Substitutions in a minibinder directed at a bacterial GFA family protein

The starting design is an 85-residue minibinder that rests its first and third helices against loops of the target, a bacterial GFA family protein. All structures and outcomes described here are computed predictions and have not been verified by measurement.

Target sequence: MTLANPLHGLSPAGERKPYAAGEESAMIRGSCLCGGVQFEARNLKGPFEFCHCARCRKVTGSAFAAGVYVAPEDFKLLQGQELVRVYRAPIRNAPPAYHSCFCSRCGSRVPDAFSCPPLIEIPAGCLDDDPGLRPEMHICVKVKAPWFAISDQLPQLD

Starting design: GGKMTLTEFYFELMAVWSEYKNPESGITPEEALKKAEKLFRKFRRQHKKKKKIKLAKRVFREVLRVVFDEDRKMYKEGLKWIKEQ

Predicted complex (target, then binder):
Amino acid sequence: MTLANPLHGLSPAGERKPYAAGEESAMIRGSCLCGGVQFEARNLKGPFEFCHCARCRKVTGSAFAAGVYVAPEDFKLLQGQELVRVYRAPIRNAPPAYHSCFCSRCGSRVPDAFSCPPLIEIPAGCLDDDPGLRPEMHICVKVKAPWFAISDQLPQLD
Amino acid sequence: GGKMTLTEFYFELMAVWSEYKNPESGITPEEALKKAEKLFRKFRRQHKKKKKIKLAKRVFREVLRVVFDEDRKMYKEGLKWIKEQ
Repeated sequence: MTLANPLHGLSPAGERKPYAAGEESAMIRGSCLCGGVQFEARNLKGPFEFCHCARCRKVTGSAFAAGVYVAPEDFKLLQGQELVRVYRAPIRNAPPAYHSCFCSRCGSRVPDAFSCPPLIEIPAGCLDDDPGLRPEMHICVKVKAPWFAISDQLPQLD
Repeated sequence: GGKMTLTEFYFELMAVWSEYKNPESGITPEEALKKAEKLFRKFRRQHKKKKKIKLAKRVFREVLRVVFDEDRKMYKEGLKWIKEQ
């Protein structure tokens, strides 16, 4: 990820059908590693992509970061607000600043619902239920980790 | 280099979406589509390889689906435009 939170959601294709009876989308649950931070969300959106930028690799400790998005009105922090800590990275290219939220008890990443973003990014690893979305592409592939080989057929953006 | 990469093209398109969804911006769906078309034409002028152009069209369609997820007419209009490119 070369810029903080520049990405906004995709609607899953064919997910919604008009029905006579109004049914809400299923709530998707999420949590940190220790369970102290818990949240729920609905109407999760893409884009769901794998970002290979160096900042994403350092934040995750992995080959890439993956996240989905939700509108603030569709997100609810259920518990653990007091456990959330924020790292604010220096602005390198342009606003908005990159923020990394994590649980102070276990260190694992949690969504940033606190900086009032237009869409909240949920780290995909926080999800306890299947969001129904699938990854669409790899971005920032020019700087991917040299020890990782992409083995899927998704588009790779340089 | 001055050539826009596919990742940069993707981010520039997503920036149009952020602007369109920002209530303070006031841009219309038609203006958002025009901005996206301009970005695609800029990318196409910089690149000659068929594979890269095909990927850019795929990226354009995916972002278009996100941008106009609640505006089927504008989505179809953008799909028609990119198909003609």

On binder helix 1, Leu6, Thr7, Tyr10 and Phe11 cover a target patch formed by Met137, Ile139, Cys140 and the C-terminal Leu157 and Asp158. Binder Tyr10 and Met14 meet target Pro47, and Trp17 meets target Leu119. On helix 3, Leu55, Arg58, Val59 and Glu62 lie along target Pro155, Leu157 and Met137, while Lys52 and Arg65 form salt bridges with target Asp158 and Glu136, respectively. Each trial modifies the current lead, initially this design, and is compared with it.

Trial 1. L6Y+T7H is predicted to yield a far looser binder. In the current lead, Leu6 lies against target Leu157, and Thr7 hydrogen-bonds to the backbone of target Cys140, Leu157 and Asp158. The variant cannot be placed reliably. Aromatic rings may be too bulky here, although the two effects are not separated.

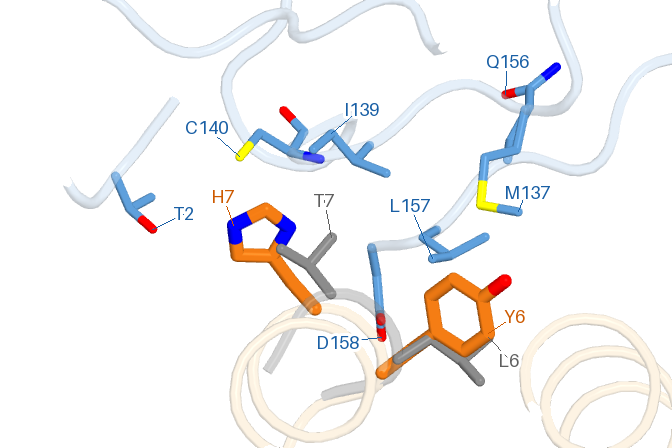
L6Y+T7H laid onto the earlier pose, with old side chains in gray, new ones in orange and target residues, including Cys140, Leu157 and Asp158, in blue. In every panel, a dashed line is a polar contact in that particular model; the text goes by what most predictions agree on, which may be fewer bonds.

Trial 2. With M14L+V66L, predicted affinity is roughly maintained. Binder Met14 rests on target Pro47, whereas Leu14 only grazes target Pro6. Leu66 on helix 3 brushes Pro47, where Val66 has no stable partner. The binder shifts, and its Tyr10 also leaves Pro47. These contacts do not explain why the losses cost so little, and the pair is not kept.

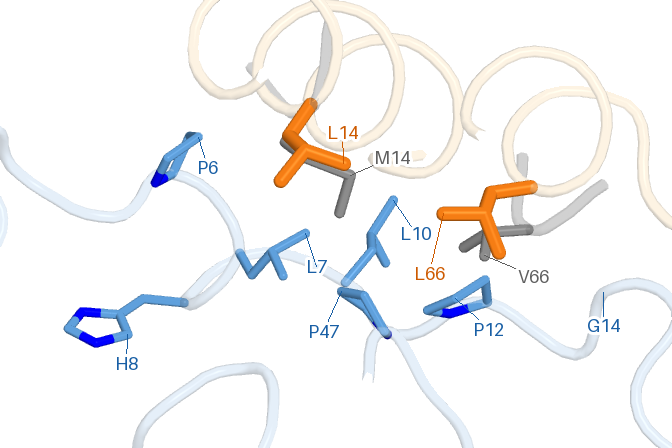
M14L+V66L, with target residues including Pro6, Leu10 and Pro47.

Trial 3. Following T7Y, the design is expected to bind far less tightly, and no dependable pose emerges. Threonine holds its hydroxyl close to the helix, within reach of the target backbone at Cys140, Leu157 and Asp158. Tyrosine carries its hydroxyl beyond a large ring and probably cannot reproduce that geometry. Loss of Thr7 could therefore also account for trial 1.

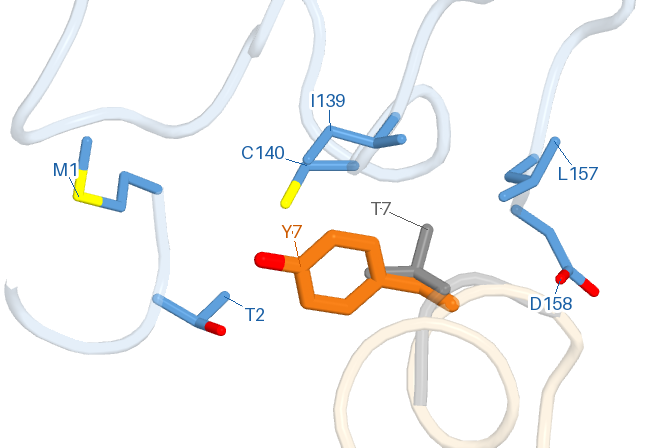
T7Y laid onto the earlier pose, with target Ile139, Cys140, Leu157 and Asp158.

Trial 4. Applied to the current lead, E62F+V66S favors binding in the model. Binder Glu62 touches target Met137 but sits near the similarly charged Glu136. Phe62 lies against both and also reaches target Pro47, plausibly replacing repulsion with nonpolar packing. In the adjusted pose, Ser66 also meets Pro47, and binder Phe11 gains target Cys140. Neither substitution is tested alone, and both are carried forward.

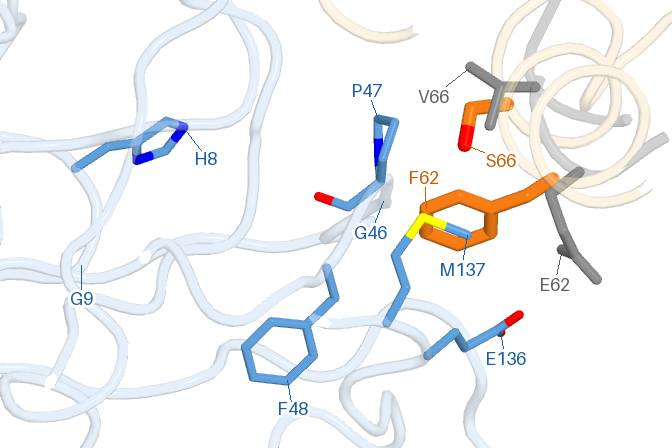
E62F+V66S, with target Gly46, Pro47, Phe48, Glu136 and Met137.

Trial 5. If S18M is made, the design is predicted to bind better. Ser18, on helix 1, makes only glancing contact with target Pro118. The longer, flexible methionine reaches target Leu119 and the strand residue Tyr69, probably covering nonpolar surface that serine leaves exposed. Met18 joins the current lead.

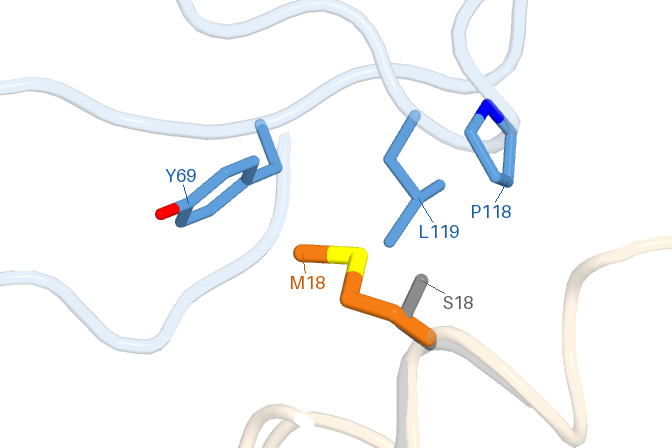
S18M, with target Tyr69, Pro118 and Leu119.

Trial 6. L6F+F62K yields a far looser binder in the model, with no trustworthy placement. It replaces Leu6, which adjoins target Leu157, and Phe62, which now spans target Pro47, Phe48, Glu136 and Met137. Lysine could in principle pair with Glu136, but it lacks the ring's broad nonpolar face. Crowding at binder position 6 is another possible cause.

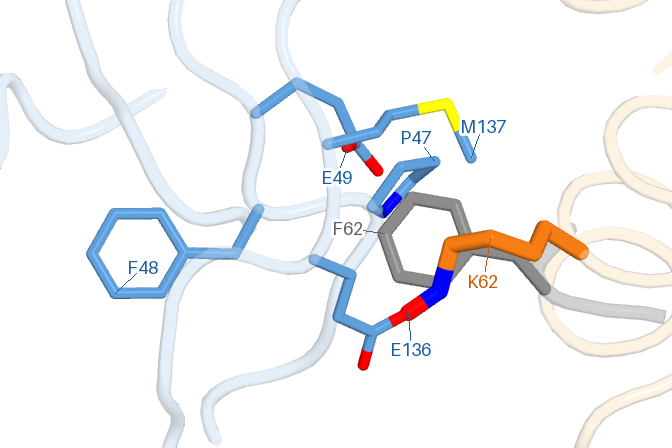
F62K, with target Pro47, Phe48, Glu49, Glu136 and Met137.

Trial 7. With L6T+W17M, computed affinity is greatly improved. Thr6 retains leucine's contact with target Leu157 and its main-chain hydrogen bond to Asp158, while the new hydroxyl bonds to both the backbone and side chain of Asp158. Binder Trp17 has by now no persistent contact, whereas Met17 settles against target Pro47 and Leu119. Elsewhere, binder Val59 gains target Met137 as Tyr10 loses it, and binder Asp69 reaches target Lys45. Both substitutions plausibly contribute, and both are retained.

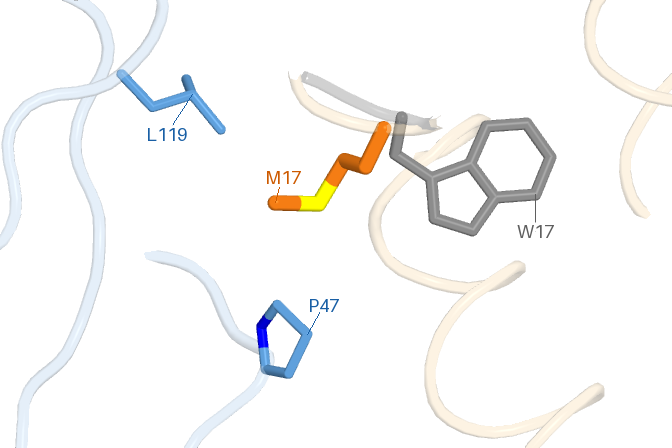
W17M, with the old binder laid onto the new pose beside target Pro47 and Leu119.

Trial 8. Following V59K, the design is expected to bind much less tightly. Val59, on helix 3, sits against the nonpolar side chains of target Met137 and Leu157. The variant has no reliable pose, probably because a long, charged side chain is hard to accommodate in this hydrophobic patch.

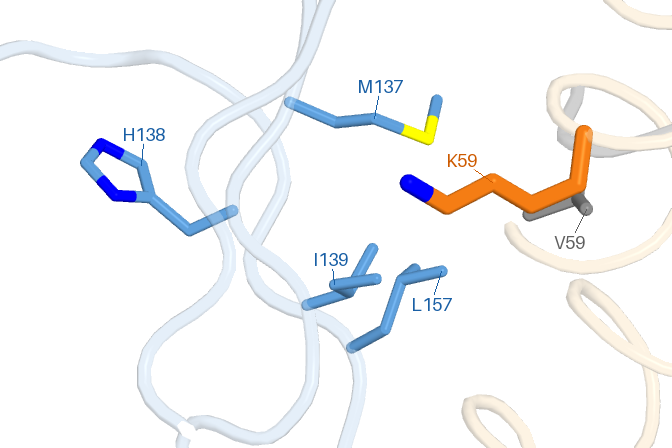
V59K laid onto the earlier pose, with target Met137, His138, Ile139 and Leu157.

Trial 9. Applied to the current lead, F62E+D71P strongly disfavors predicted binding. Glu62 still touches target Glu136 and Met137, but it loses Pro47 and again brings negative charges together. Binder loop position 71 has no lasting contact as either residue. The binder moves, gaining contacts with target Pro155 and Gly46, while its Met17 and Asp69 lose their partners. The result agrees with trial 4, although proline may also distort the loop.

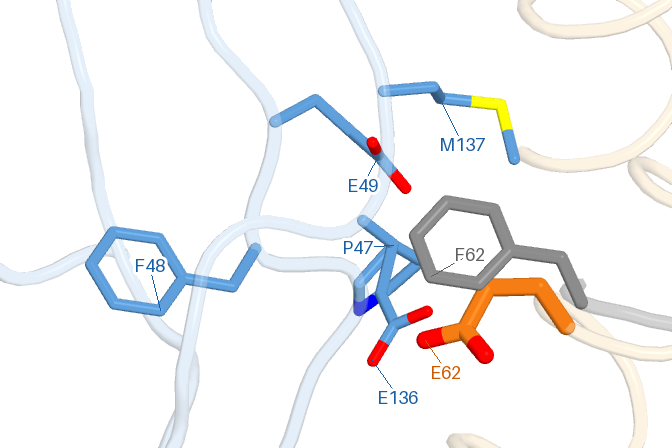
F62E, with target Pro47, Phe48, Glu49, Glu136 and Met137.

Trial 10. If R65F is made, the design is predicted to bind worse. Binder Arg65 forms a salt bridge with target Glu136, whereas Phe65 finds no regular partner and the pose shifts. Unlike position 62, one helical turn away, this position appears to contribute through charge pairing.

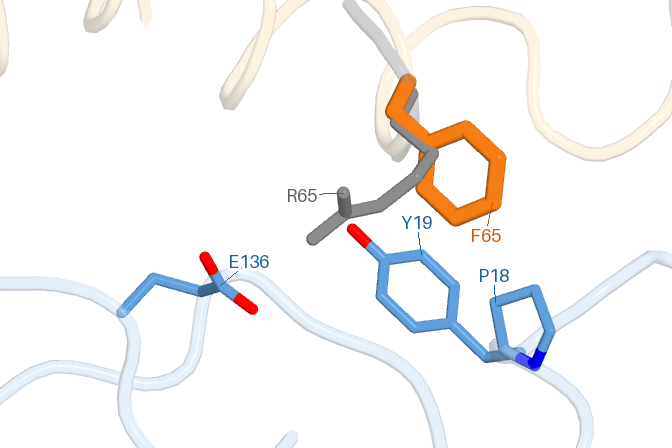
R65F, with target Pro18, Tyr19 and Glu136.

Trial 11. D69F+E70F is computed to yield a much looser binder. In the loop after helix 3, Asp69 forms a salt bridge with target Lys45, and Glu70 skims target Ala4, Leu10 and Lys45. Neither phenylalanine engages the target consistently, and the binder adopts a different pose. Loss of the charge pair is a plausible cause, though it is not isolated.

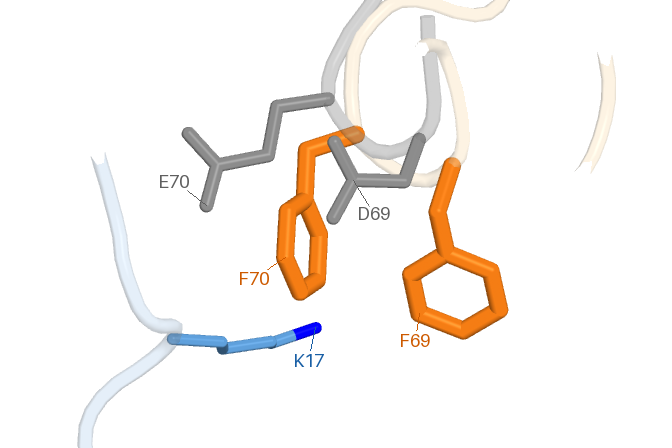
D69F+E70F, with the old binder laid onto the new pose and target Lys17 shown.

Trial 12. With M14E+N22I, modelled affinity is sharply worsened. Binder Met14 lies against target Pro47 and Tyr69, while Glu14 scarcely reaches Pro47. In the following loop, Ile22 loses the contact that Asn22 makes with target Pro118. As the binder shifts, its Tyr10 and Met17 leave Pro47 and its Phe11 leaves target Cys140. A carboxylate probably suits this nonpolar surface poorly, but either substitution may be responsible.

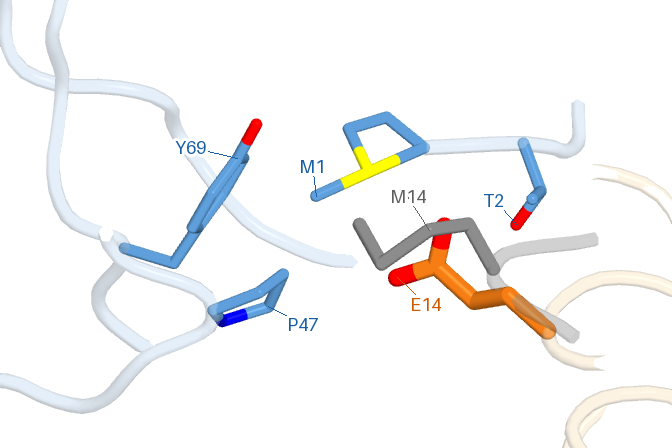
M14E, with target Met1, Thr2, Pro47 and Tyr69.

Trial 13. Following T6L+D69R, the design is expected to bind far less tightly. Leu6 keeps the contact with target Leu157 and the main-chain bond to Asp158, but lacks threonine's hydroxyl bonds. Arg69 gives up the salt bridge with target Lys45, whose charge it now shares. In the displaced pose, binder Tyr10 exchanges target Pro47 and Glu49 for Met137, and Phe11 loses target Cys140. The lost polar interactions probably matter, in unknown proportions.

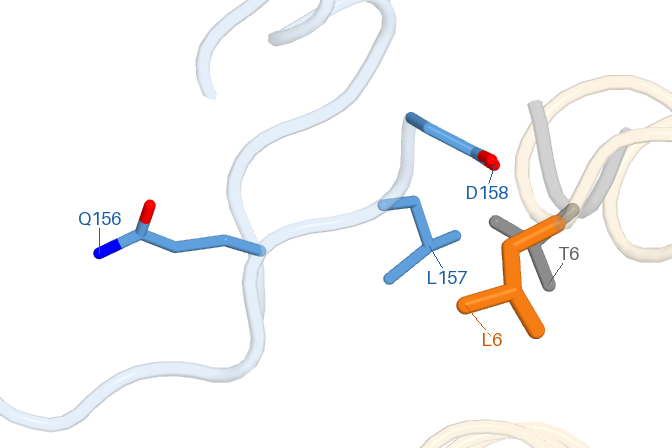
T6L, with target Gln156, Leu157 and Asp158.

Trial 14. Applied to the current lead, R58K+E70D is approximately binding-neutral in the model. Lys58 on helix 3 leans on target Pro155 as arginine does. The shorter Asp70 loses only faint contacts with target Ala4, Leu10 and Lys45. Both substitutions conserve charge, which may explain the tolerance, and neither is adopted.

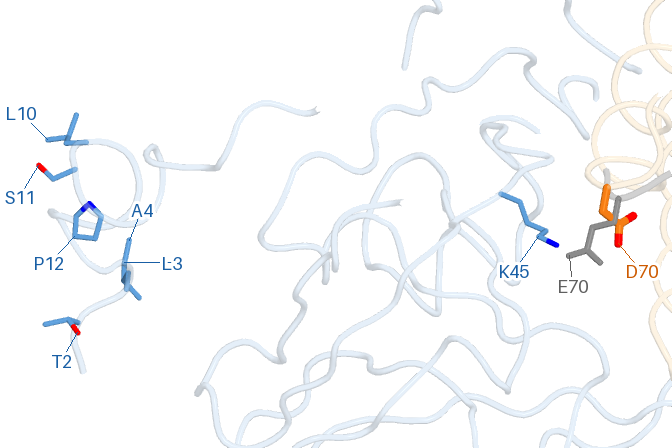
E70D, with target residues including Ala4, Leu10 and Lys45.

Trial 15. If F11L is made, the design is predicted to bind about equally well. Phe11 on helix 1 covers target Ile139 and Cys140, whereas Leu11 only brushes Ile139. The ring's additional contact thus appears to contribute little. The current lead keeps Phe11.

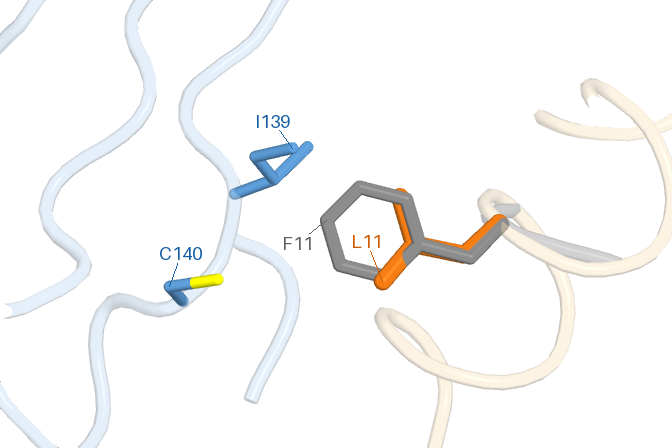
F11L, with target Ile139 and Cys140.

The best design overall is that of trial 7, carrying L6T+W17M+S18M+E62F+V66S. It is predicted to bind far better than the starting design, and its interface is modelled with confidence.

Final design: GGKMTTTEFYFELMAVMMEYKNPESGITPEEALKKAEKLFRKFRRQHKKKKKIKLAKRVFRFVLRSVFDEDRKMYKEGLKWIKEQ

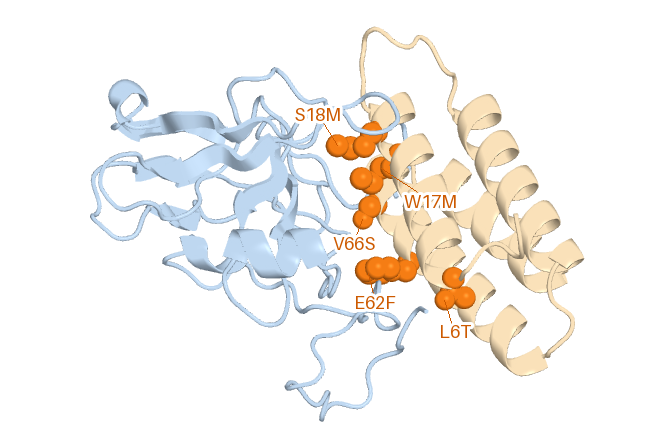
The whole final complex, with the target in pale blue, the binder in pale orange and side chains that differ from the start as orange spheres.

For this target, the predictions favor small hydroxyl-bearing residues at the start of helix 1, with Thr6 bonding to target Asp158 and Thr7 to the backbone of target Cys140. They favor a largely nonpolar center, with binder Tyr10, Val59 and Phe62 over target Pro47, Met137, Ile139 and Leu157, and flexible methionines at positions 14, 17 and 18 across target Pro47, Tyr69 and Leu119. Binder Ser66 adds a hydrogen bond to the backbone of target Gly46. Around this center, the favored design pairs opposite charges: Arg65 with target Glu136, Asp69 with target Lys45, and the untested Lys52 with target Asp158.

Conservative substitutions at binder positions 11, 58 and 70 appear tolerated. The predictions argue against a bulky ring at position 7, lysine at 59 and loss of the salt bridge at 65. With less certainty, because the evidence comes from paired substitutions, they also disfavor aromatic residues at 6, charged residues at 62, an acid at 14 and removal of the acid at 69.